# Nanobody variants against an Acinetobacter HTH domain protein

A glutamine on one of the target's helices lay amid the modelled binding site, within reach of all three of the nanobody's binding loops (CDRs). Around it were nonpolar helix side chains, an aspartate and a short strand. The target was a DNA binding HTH domain-containing protein from Acinetobacter, possibly a single domain of it.

Target sequence: MAQKVATPLIQVDPAVFTRFIQENDGAVRGLLLSQLEDILIQGCMAVYGNNQTRIAEALGVNRGTLRTRMKELGYIGL

Starting nanobody (VHH, 114 residues): QVQLQESGGGLVQAGGSLRLSCAASGSVPSTGARGWYRQAPGKQREFVAISKEIVTVYAGSVKGRFTISRDNAKNTVYLQMNSLEPEDTAVYYCNVVYGGEEYWGQGTQVTVSA

Here is the predicted structure of the unmutated complex.
Amino acid sequence: MAQKVATPLIQVDPAVFTRFIQENDGAVRGLLLSQLEDILIQGCMAVYGNNQTRIAEALGVNRGTLRTRMKELGYIGL
Amino acid sequence: QVQLQESGGGLVQAGGSLRLSCAASGSVPSTGARGWYRQAPGKQREFVAISKEIVTVYAGSVKGRFTISRDNAKNTVYLQMNSLEPEDTAVYYCNVVYGGEEYWGQGTQVTVSA
């Protein structure tokens, strides 16, 4: 029996978003996308555990790309 | 090393509100992603909300009713739950990933009566 799944809401407070853009000139895209990427990796870990191959498949990236991103985000080591 | 402590659960009538808290040990960076999940008896644990810095994602089933917020000075994340329904009854867990490891709190029971 298929389970109905409502569409998730991705949200940034408009006032915070304006300030974020003003304060991070030249870096806005990278900083914001990395926050969403961190959220997605953590979400995949909660579902699949610390399985880099499975997480990479879920995210639609190759494993090498995932390892690089996880290292930059602090998921691998200190 | 990493410890998460949930609090704020309890019994509330439908339509009511509760605020859950999740305090993290001081070794966990305050800017890391923090998630809330819940598990009702006989069901799989399900995603509720997660926040990192300025980005927040909510499950569709709770959008507009639940709000996640953070107090970085206290290394604490909150879940404000409004317009509670009996189907929100569950043990609520907070979650963080640090150093490549998943950490979960002990859970706090939320019971919403009709």
């Amino acid at each position: 029996m298929a389970q109905k799944v409502a569409t998730p809401l991705i949200q940034v407070d408009p006032a915070v978003f304006t300030r974020f853009i003003q304060e991070n000139d030249g870096a806005v895209r990278g900083l914001l996308l990395s926050q969403l990427e961190d959220i997605l990796i953590q979400g995949c870990m909660a579902v699949y555990g610390n399985n880099q191959t499975r997480i990479a498949e879920a995210l639609g990236v190759n494993r090498g790309t995932l390892r690089t991103r996880m290292k930059e985000l602090g998921y691998i080591g200190l | 090393q990493v410890q998460l402590q949930e609090s704020g659960g309890g019994l509330v009538q439908a339509g009511g509100s509760l605020r859950l808290s999740c305090a993290a040990s001081g070794s966990v960076p305050s800017t890391g992603a923090r998630g809330w999940y819940r598990q009702a008896p006989g069901k799989q644990r399900e995603f509720v909300a997660i926040s990192k810095e300025i980005v927040t994602v909510y499950a569709g089933s709770v959008k507009g009713r639940f709000t996640i917020s953070r107090d970085n000075a206290k290394n604490t994340v909150y879940l404000q739950m409004n317009s509670l329904e009996p189907e929100d009854t569950a043990v609520y867990y907070c979650n963080v990933v640090y150093g490549g490891e998943e950490y979960w709190g002990q859970g706090t029971q939320v019971t919403v009566s009709a």

Every structure and effect on binding described here came from computation, not experiment. Numbering runs sequentially along each chain rather than by an antibody scheme, and residues are the binder's unless marked as the target's. A script made each variant from the running best, initially the starting design.

(1) Gly35Asp+Ile50Leu+Ile54Thr+Val97Pro altered all three loops. Gly35 had grazed the central glutamine, target Gln42, and Ile50 had rested on target Ile39 and Gln42. Ile54 had sat among target Val12, Val16, Phe20 and Leu32, and Val97 against target Gln42, Met45 and Tyr75. The variant was predicted to bind far less strongly. It could not be placed reliably, so contacts could not single out a cause.

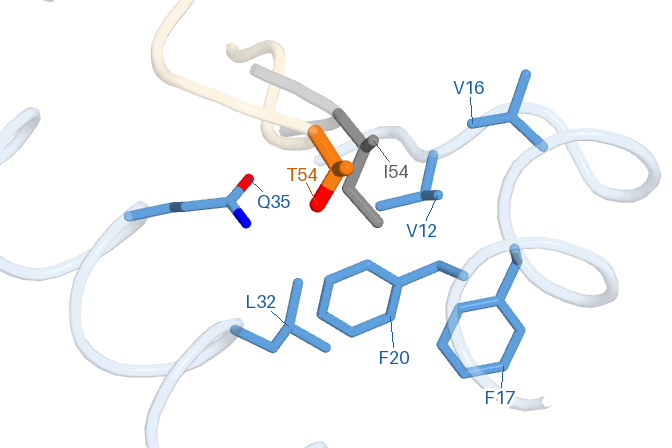
Ile54Thr laid onto the earlier design's pose near target Val12, Val16, Phe20 and Leu32, with the old side chain gray, the new one orange and target residues blue. Here and below, any dashes link polar atoms that lie close in one sampled model; the text goes by what most predictions agree on, which may be fewer bonds.

(2) Lys52Thr+Tyr58Thr+Val96Leu+Val97Thr changed CDR2 and CDR3. Lys52 had formed a salt bridge with target Asp38, Tyr58 had lain against target Leu9, and both valines had been near target Gln42. The model suggested far lower affinity than before. No dependable pose emerged. Threonine cannot form a salt bridge and offers little nonpolar surface, and either shortfall may have contributed.

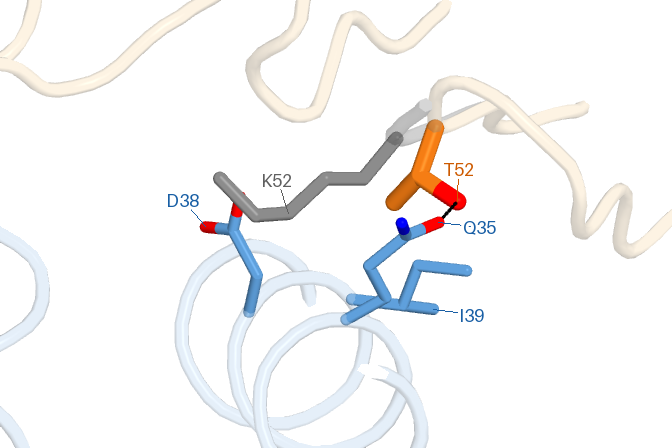
Lys52Thr with target Gln35, Asp38 and Ile39.

(3) Thr56Asn+Asn95Leu replaced two hydrogen-bonding residues. Thr56 in CDR2 had paired backbone to backbone with target Gln11, and Asn95 in CDR3 had bonded to target Gln42. This variant was computed to be a much weaker binder. Its placement was uncertain, but leucine's side chain cannot hydrogen-bond, which was one possible cause.

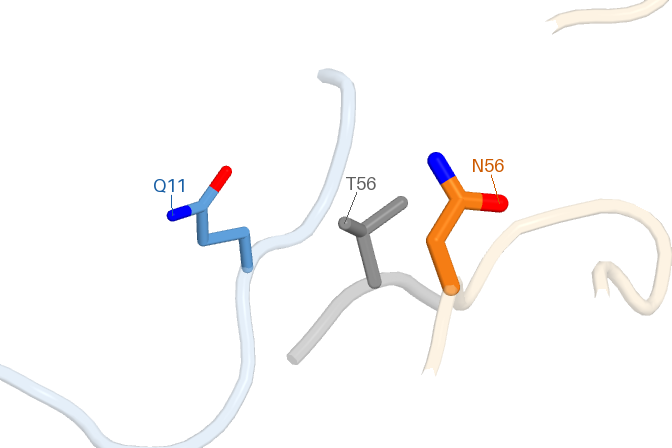
Thr56Asn with target Gln11.

(4) Val97His exchanged only the CDR3 valine that had touched target Gln42, Met45 and Tyr75. In the prediction it appeared detrimental to binding. Histidine met the same three residues, so the contacts did not explain the decline. Its larger, more polar ring may have fitted less well in this version of the loop.

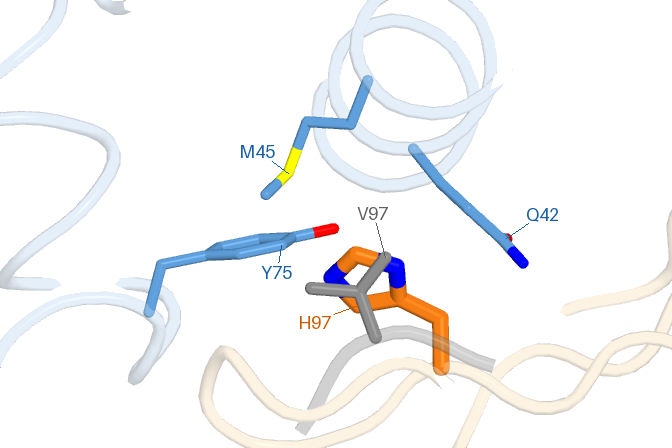
Val97His with target Gln42, Met45 and Tyr75.

(5) Arg34Ile+Gly100Ala changed a CDR1 arginine that had skimmed target Gln42 and a CDR3 glycine whose backbone had hydrogen-bonded to target Asn50 and Tyr75. When introduced, the pair greatly impaired predicted binding. Ile34 made no lasting contact, Ala100 only brushed target Gly74 and Tyr75, and Val97 lost target Met45. Glycine's flexibility may have let the loop form those bonds, though Arg34Ile could also have mattered.

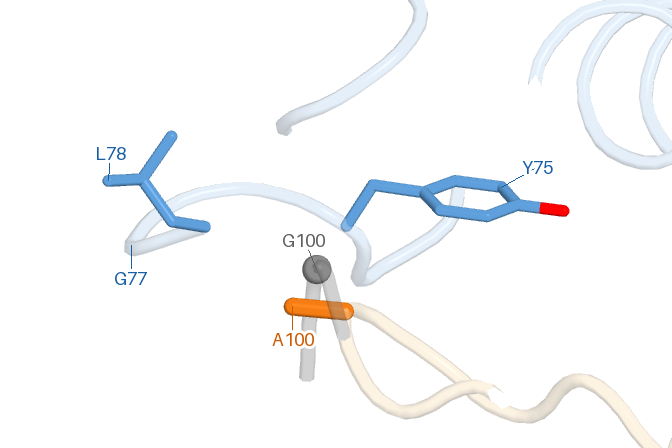
Gly100Ala with target Tyr75, Gly77 and Leu78.

(6) Ile54Leu+Val96Phe reshaped the CDR2 side chain in the nonpolar patch around target Phe20 and enlarged a CDR3 residue that had scarcely reached target Gln42. The variant was expected to bind much less strongly. The model settled on no pose. Leucine's different branching or phenylalanine's bulk could have been responsible.

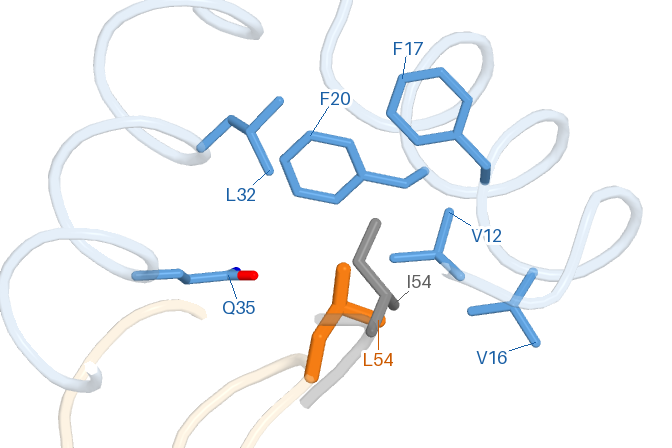
Ile54Leu with target Val12, Val16, Phe20 and Leu32.

(7) Glu53Pro+Ile54Ala replaced CDR2 neighbours that had lain against target Gln35 and the same nonpolar patch, respectively. The model suggested that this left affinity far lower. No reliable complex was found. Alanine would cover little of the patch, and proline might have distorted the turn.

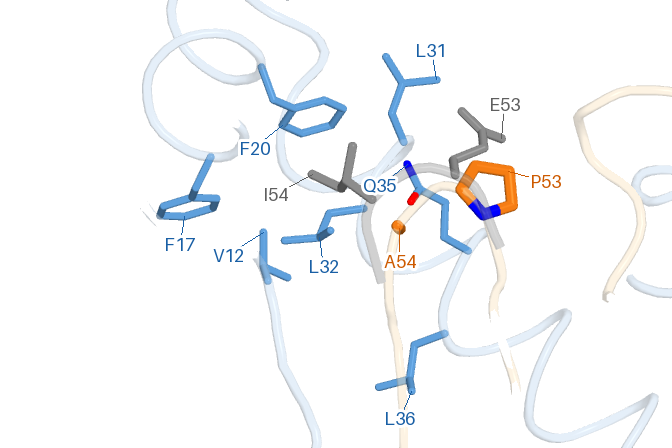
Glu53Pro+Ile54Ala laid onto the earlier design's pose near target Val12, Phe20, Leu32 and Gln35.

(8) Val57Ala shortened a CDR2 side chain that had bridged target Ile10 on the strand and target Ile39 on the helix. As a variant of the running best, it was a far weaker predicted binder. Ala57 kept the strand contact but lost the helix, and an added hydrogen bond from Thr56 to the backbone of target Gln11 did not compensate. The position probably needed enough nonpolar bulk to reach target Ile39.

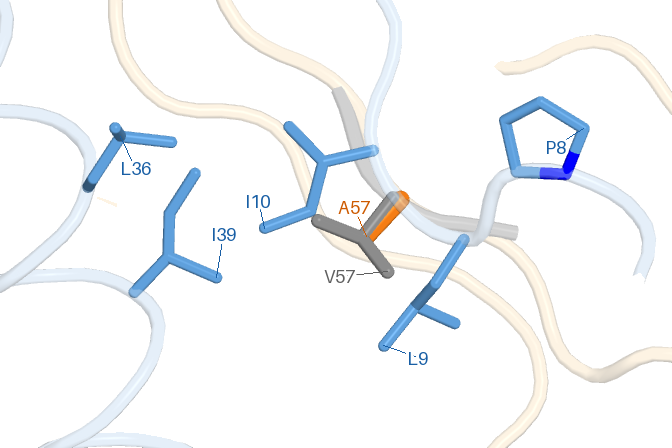
Val57Ala with target Leu9, Ile10, Leu36 and Ile39.

(9) Val55Ile lengthened a CDR2 residue that had nestled against target Leu32, Gln35 and Ile39. It appeared inconsequential for modelled binding and was not kept. Ile55 also reached target Leu36, but its backbone no longer hydrogen-bonded to target Gln35. The gain and loss may have cancelled.

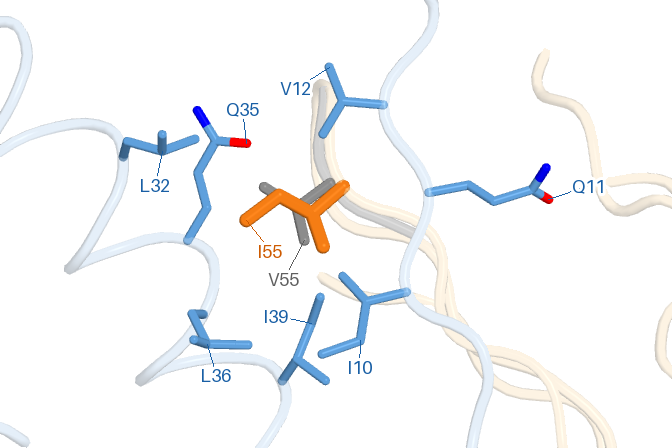
Val55Ile with target Leu32, Gln35, Leu36 and Ile39.

(10) Glu53Asp+Ile54Thr+Val55Thr+Val97Ile changed three consecutive CDR2 residues that had contacted target Gln35, along with the valine beside target Met45. Together they severely impaired computed binding. There was no trustworthy pose to inspect. The threonines would bring hydroxyl groups to the nonpolar surface around target Leu32, a plausible cost that was not tested alone.

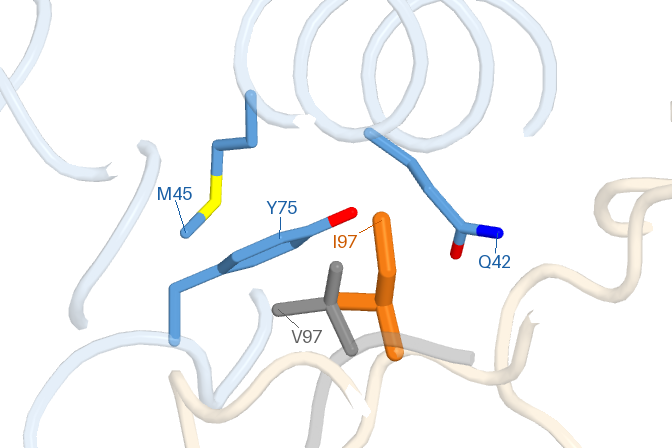
Val97Ile laid onto the earlier design's pose near target Gln42, Met45 and Tyr75.

(11) Gly35Asp+Ser51Thr enlarged small residues in CDR1 and CDR2 that had lightly touched target Gln42 and Ile39, respectively. By the prediction, this variant probably bound far less strongly. Like the first variant carrying Gly35Asp, it had no well-defined placement. A charge in a confined spot may have been costly, but neither variant isolated it.

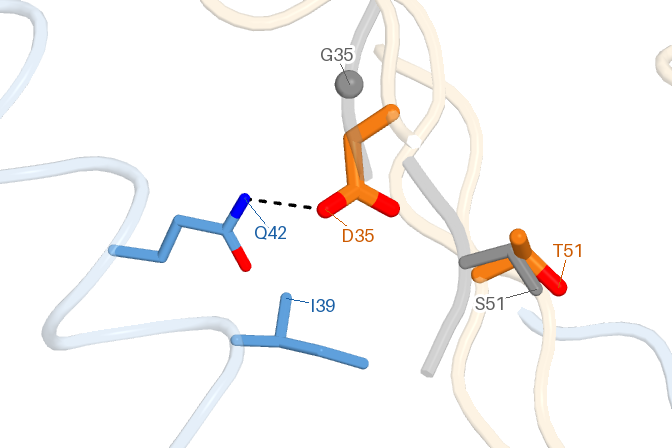
Gly35Asp+Ser51Thr with target Ile39 and Gln42.

(12) Tyr98Arg+Glu102Ile altered CDR3, where Tyr98 had made no consistent contact and Glu102 had leaned on target Met45. The model left affinity about where it was, and the starting design remained the running best. Arg98 found no steady partner, while Ile102 touched target Met45 and Ala46. The added nonpolar contact was perhaps too minor to matter, or was offset by the arginine.

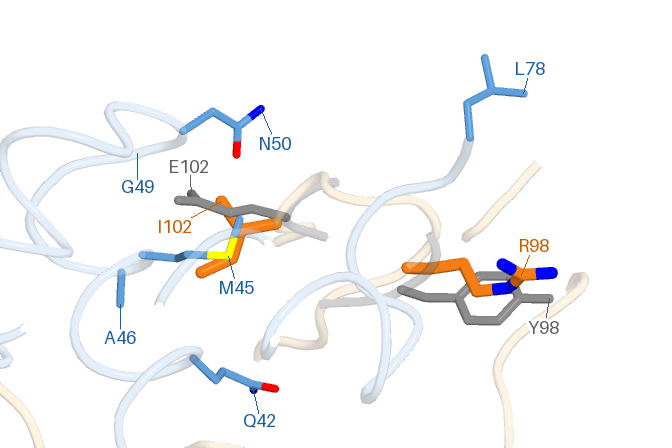
Tyr98Arg+Glu102Ile with target Gln42, Met45, Ala46 and Leu78.

(13) Thr56Ser+Gly100Thr changed two residues that had bonded through their backbones, Thr56 to target Gln11 and Gly100 to target Asn50 and Tyr75. The result was a weaker binder in the model. Ser56 kept its bond. Thr100 traded both of glycine's for one to target Gly74 and rested against target Tyr75, while Val97 again lost target Met45. The resemblance to variant 5 suggested that a side chain at position 100 displaced the loop.

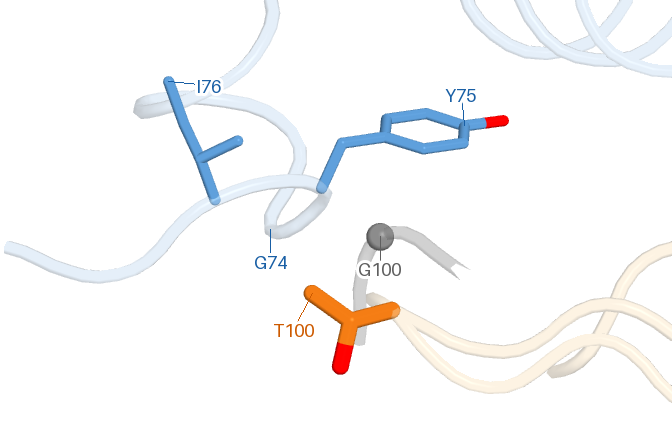
Gly100Thr with target Gly74, Tyr75 and Ile76.

(14) Gly99Arg+Glu102Leu replaced a CDR3 glycine that had skirted target Gly74 and Tyr75, and the glutamate on target Met45. The pair appeared beneficial to predicted binding and became the running best. Arg99 only grazed target Tyr75 and Leu78, whereas Leu102 covered target Met45 and Ala46. Leucine plausibly suited that nonpolar surface better than a carboxylate. However, isoleucine had made the same contacts in variant 12 without a gain, so side-chain shape or the accompanying replacement presumably mattered too.

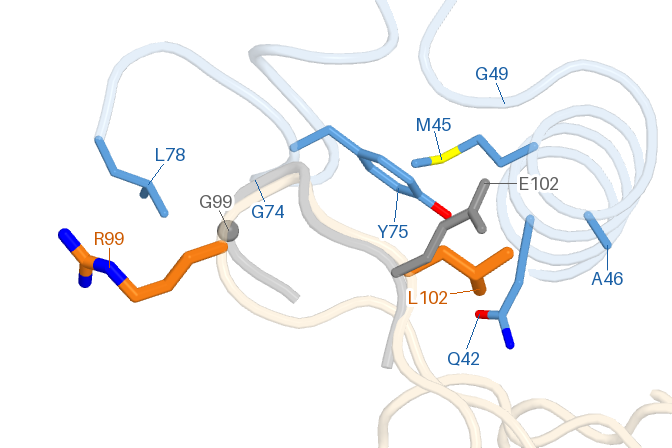
Gly99Arg+Glu102Leu with target Met45, Ala46, Tyr75 and Leu78.

(15) Thr56Ser, now alone, removed a methyl group from the residue paired with target Gln11. When introduced, it improved computed binding and was carried forward. Ser56 retained the pairing, and Ile54 gained a backbone-to-backbone hydrogen bond with target Asp13. Val55 also recovered a contact with target Leu32 seen in the starting design. The smaller residue may have let CDR2 settle along the target's strand, and the result cast further suspicion on Gly100Thr in variant 13.

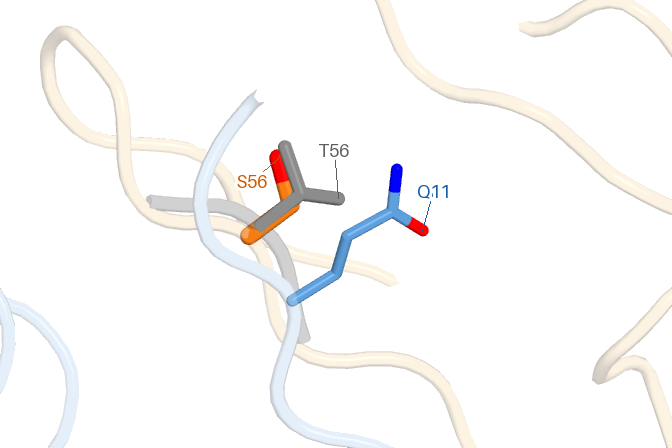
Thr56Ser with target Gln11.

(16) Pro29Ser+Tyr58Trp+Val97His+Glu101Ile spanned all three loops. Pro29 had lacked a steady contact, Tyr58 had paired with and lain against target Leu9, Val97 had touched target Gln42, Met45 and Tyr75, and Glu101 had brushed target Asn50. The variant was predicted to bind more strongly and became the running best. Ser29 still had no steady partner, Trp58 preserved tyrosine's interactions, and Ile101 just reached target Met45. His97 lay against target Tyr75 and hydrogen-bonded through its backbone to target Gln42, while Val55 shifted from target Leu32 to target Leu36. Since Val97His alone had been unfavorable, either its changed neighbours accommodated it or the other replacements outweighed its cost. None could be credited individually.

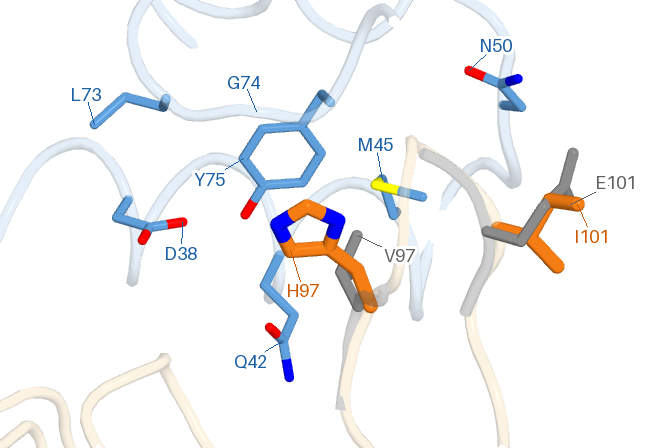
Val97His+Glu101Ile with target Gln42, Met45, Asn50 and Tyr75.

The best design overall was variant 16, carrying Pro29Ser+Thr56Ser+Tyr58Trp+Val97His+Gly99Arg+Glu101Ile+Glu102Leu. Its predicted binding was far better than the starting design's, and its interface was modelled with confidence.

Final sequence: QVQLQESGGGLVQAGGSLRLSCAASGSVSSTGARGWYRQAPGKQREFVAISKEIVSVWAGSVKGRFTISRDNAKNTVYLQMNSLEPEDTAVYYCNVHYRGILYWGQGTQVTVSA

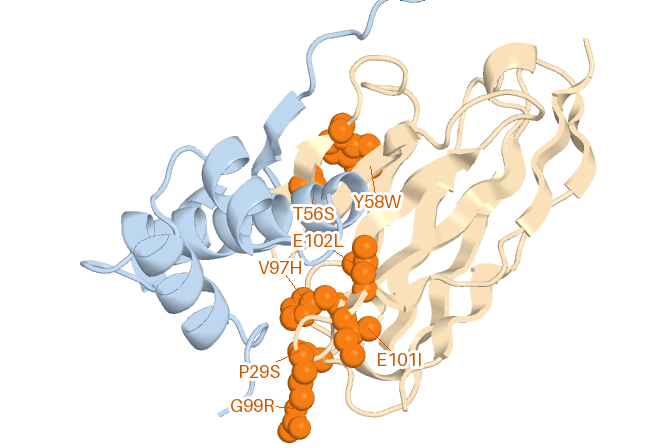
The whole final complex, with the target pale blue, the binder pale orange and side chains that differ from the start as orange spheres.

The predictions favored a CDR2 whose backbone paired along target Leu9, Gln11 and Asp13, with serine preferred to threonine at 56 and an aromatic residue retained at 58. Nonpolar side chains did much of the packing: Ile54 in the patch around target Phe20, and Ile50, Val55 and Val57 on target Ile39. Lys52 supplied a positive charge for target Asp38. In CDR3, the favored design kept Asn95 bonded to target Gln42 and glycine at 100 beside target Tyr75, and set leucine at 102 over target Met45 and Ala46.

The predictions argued most directly against shrinking Val57, and accepted histidine at 97 only alongside other changes. On the weaker evidence of combined replacements, they also disfavored altering Ile54, losing the polar groups of Lys52 or Asn95, placing aspartate at 35, and adding a side chain at 100.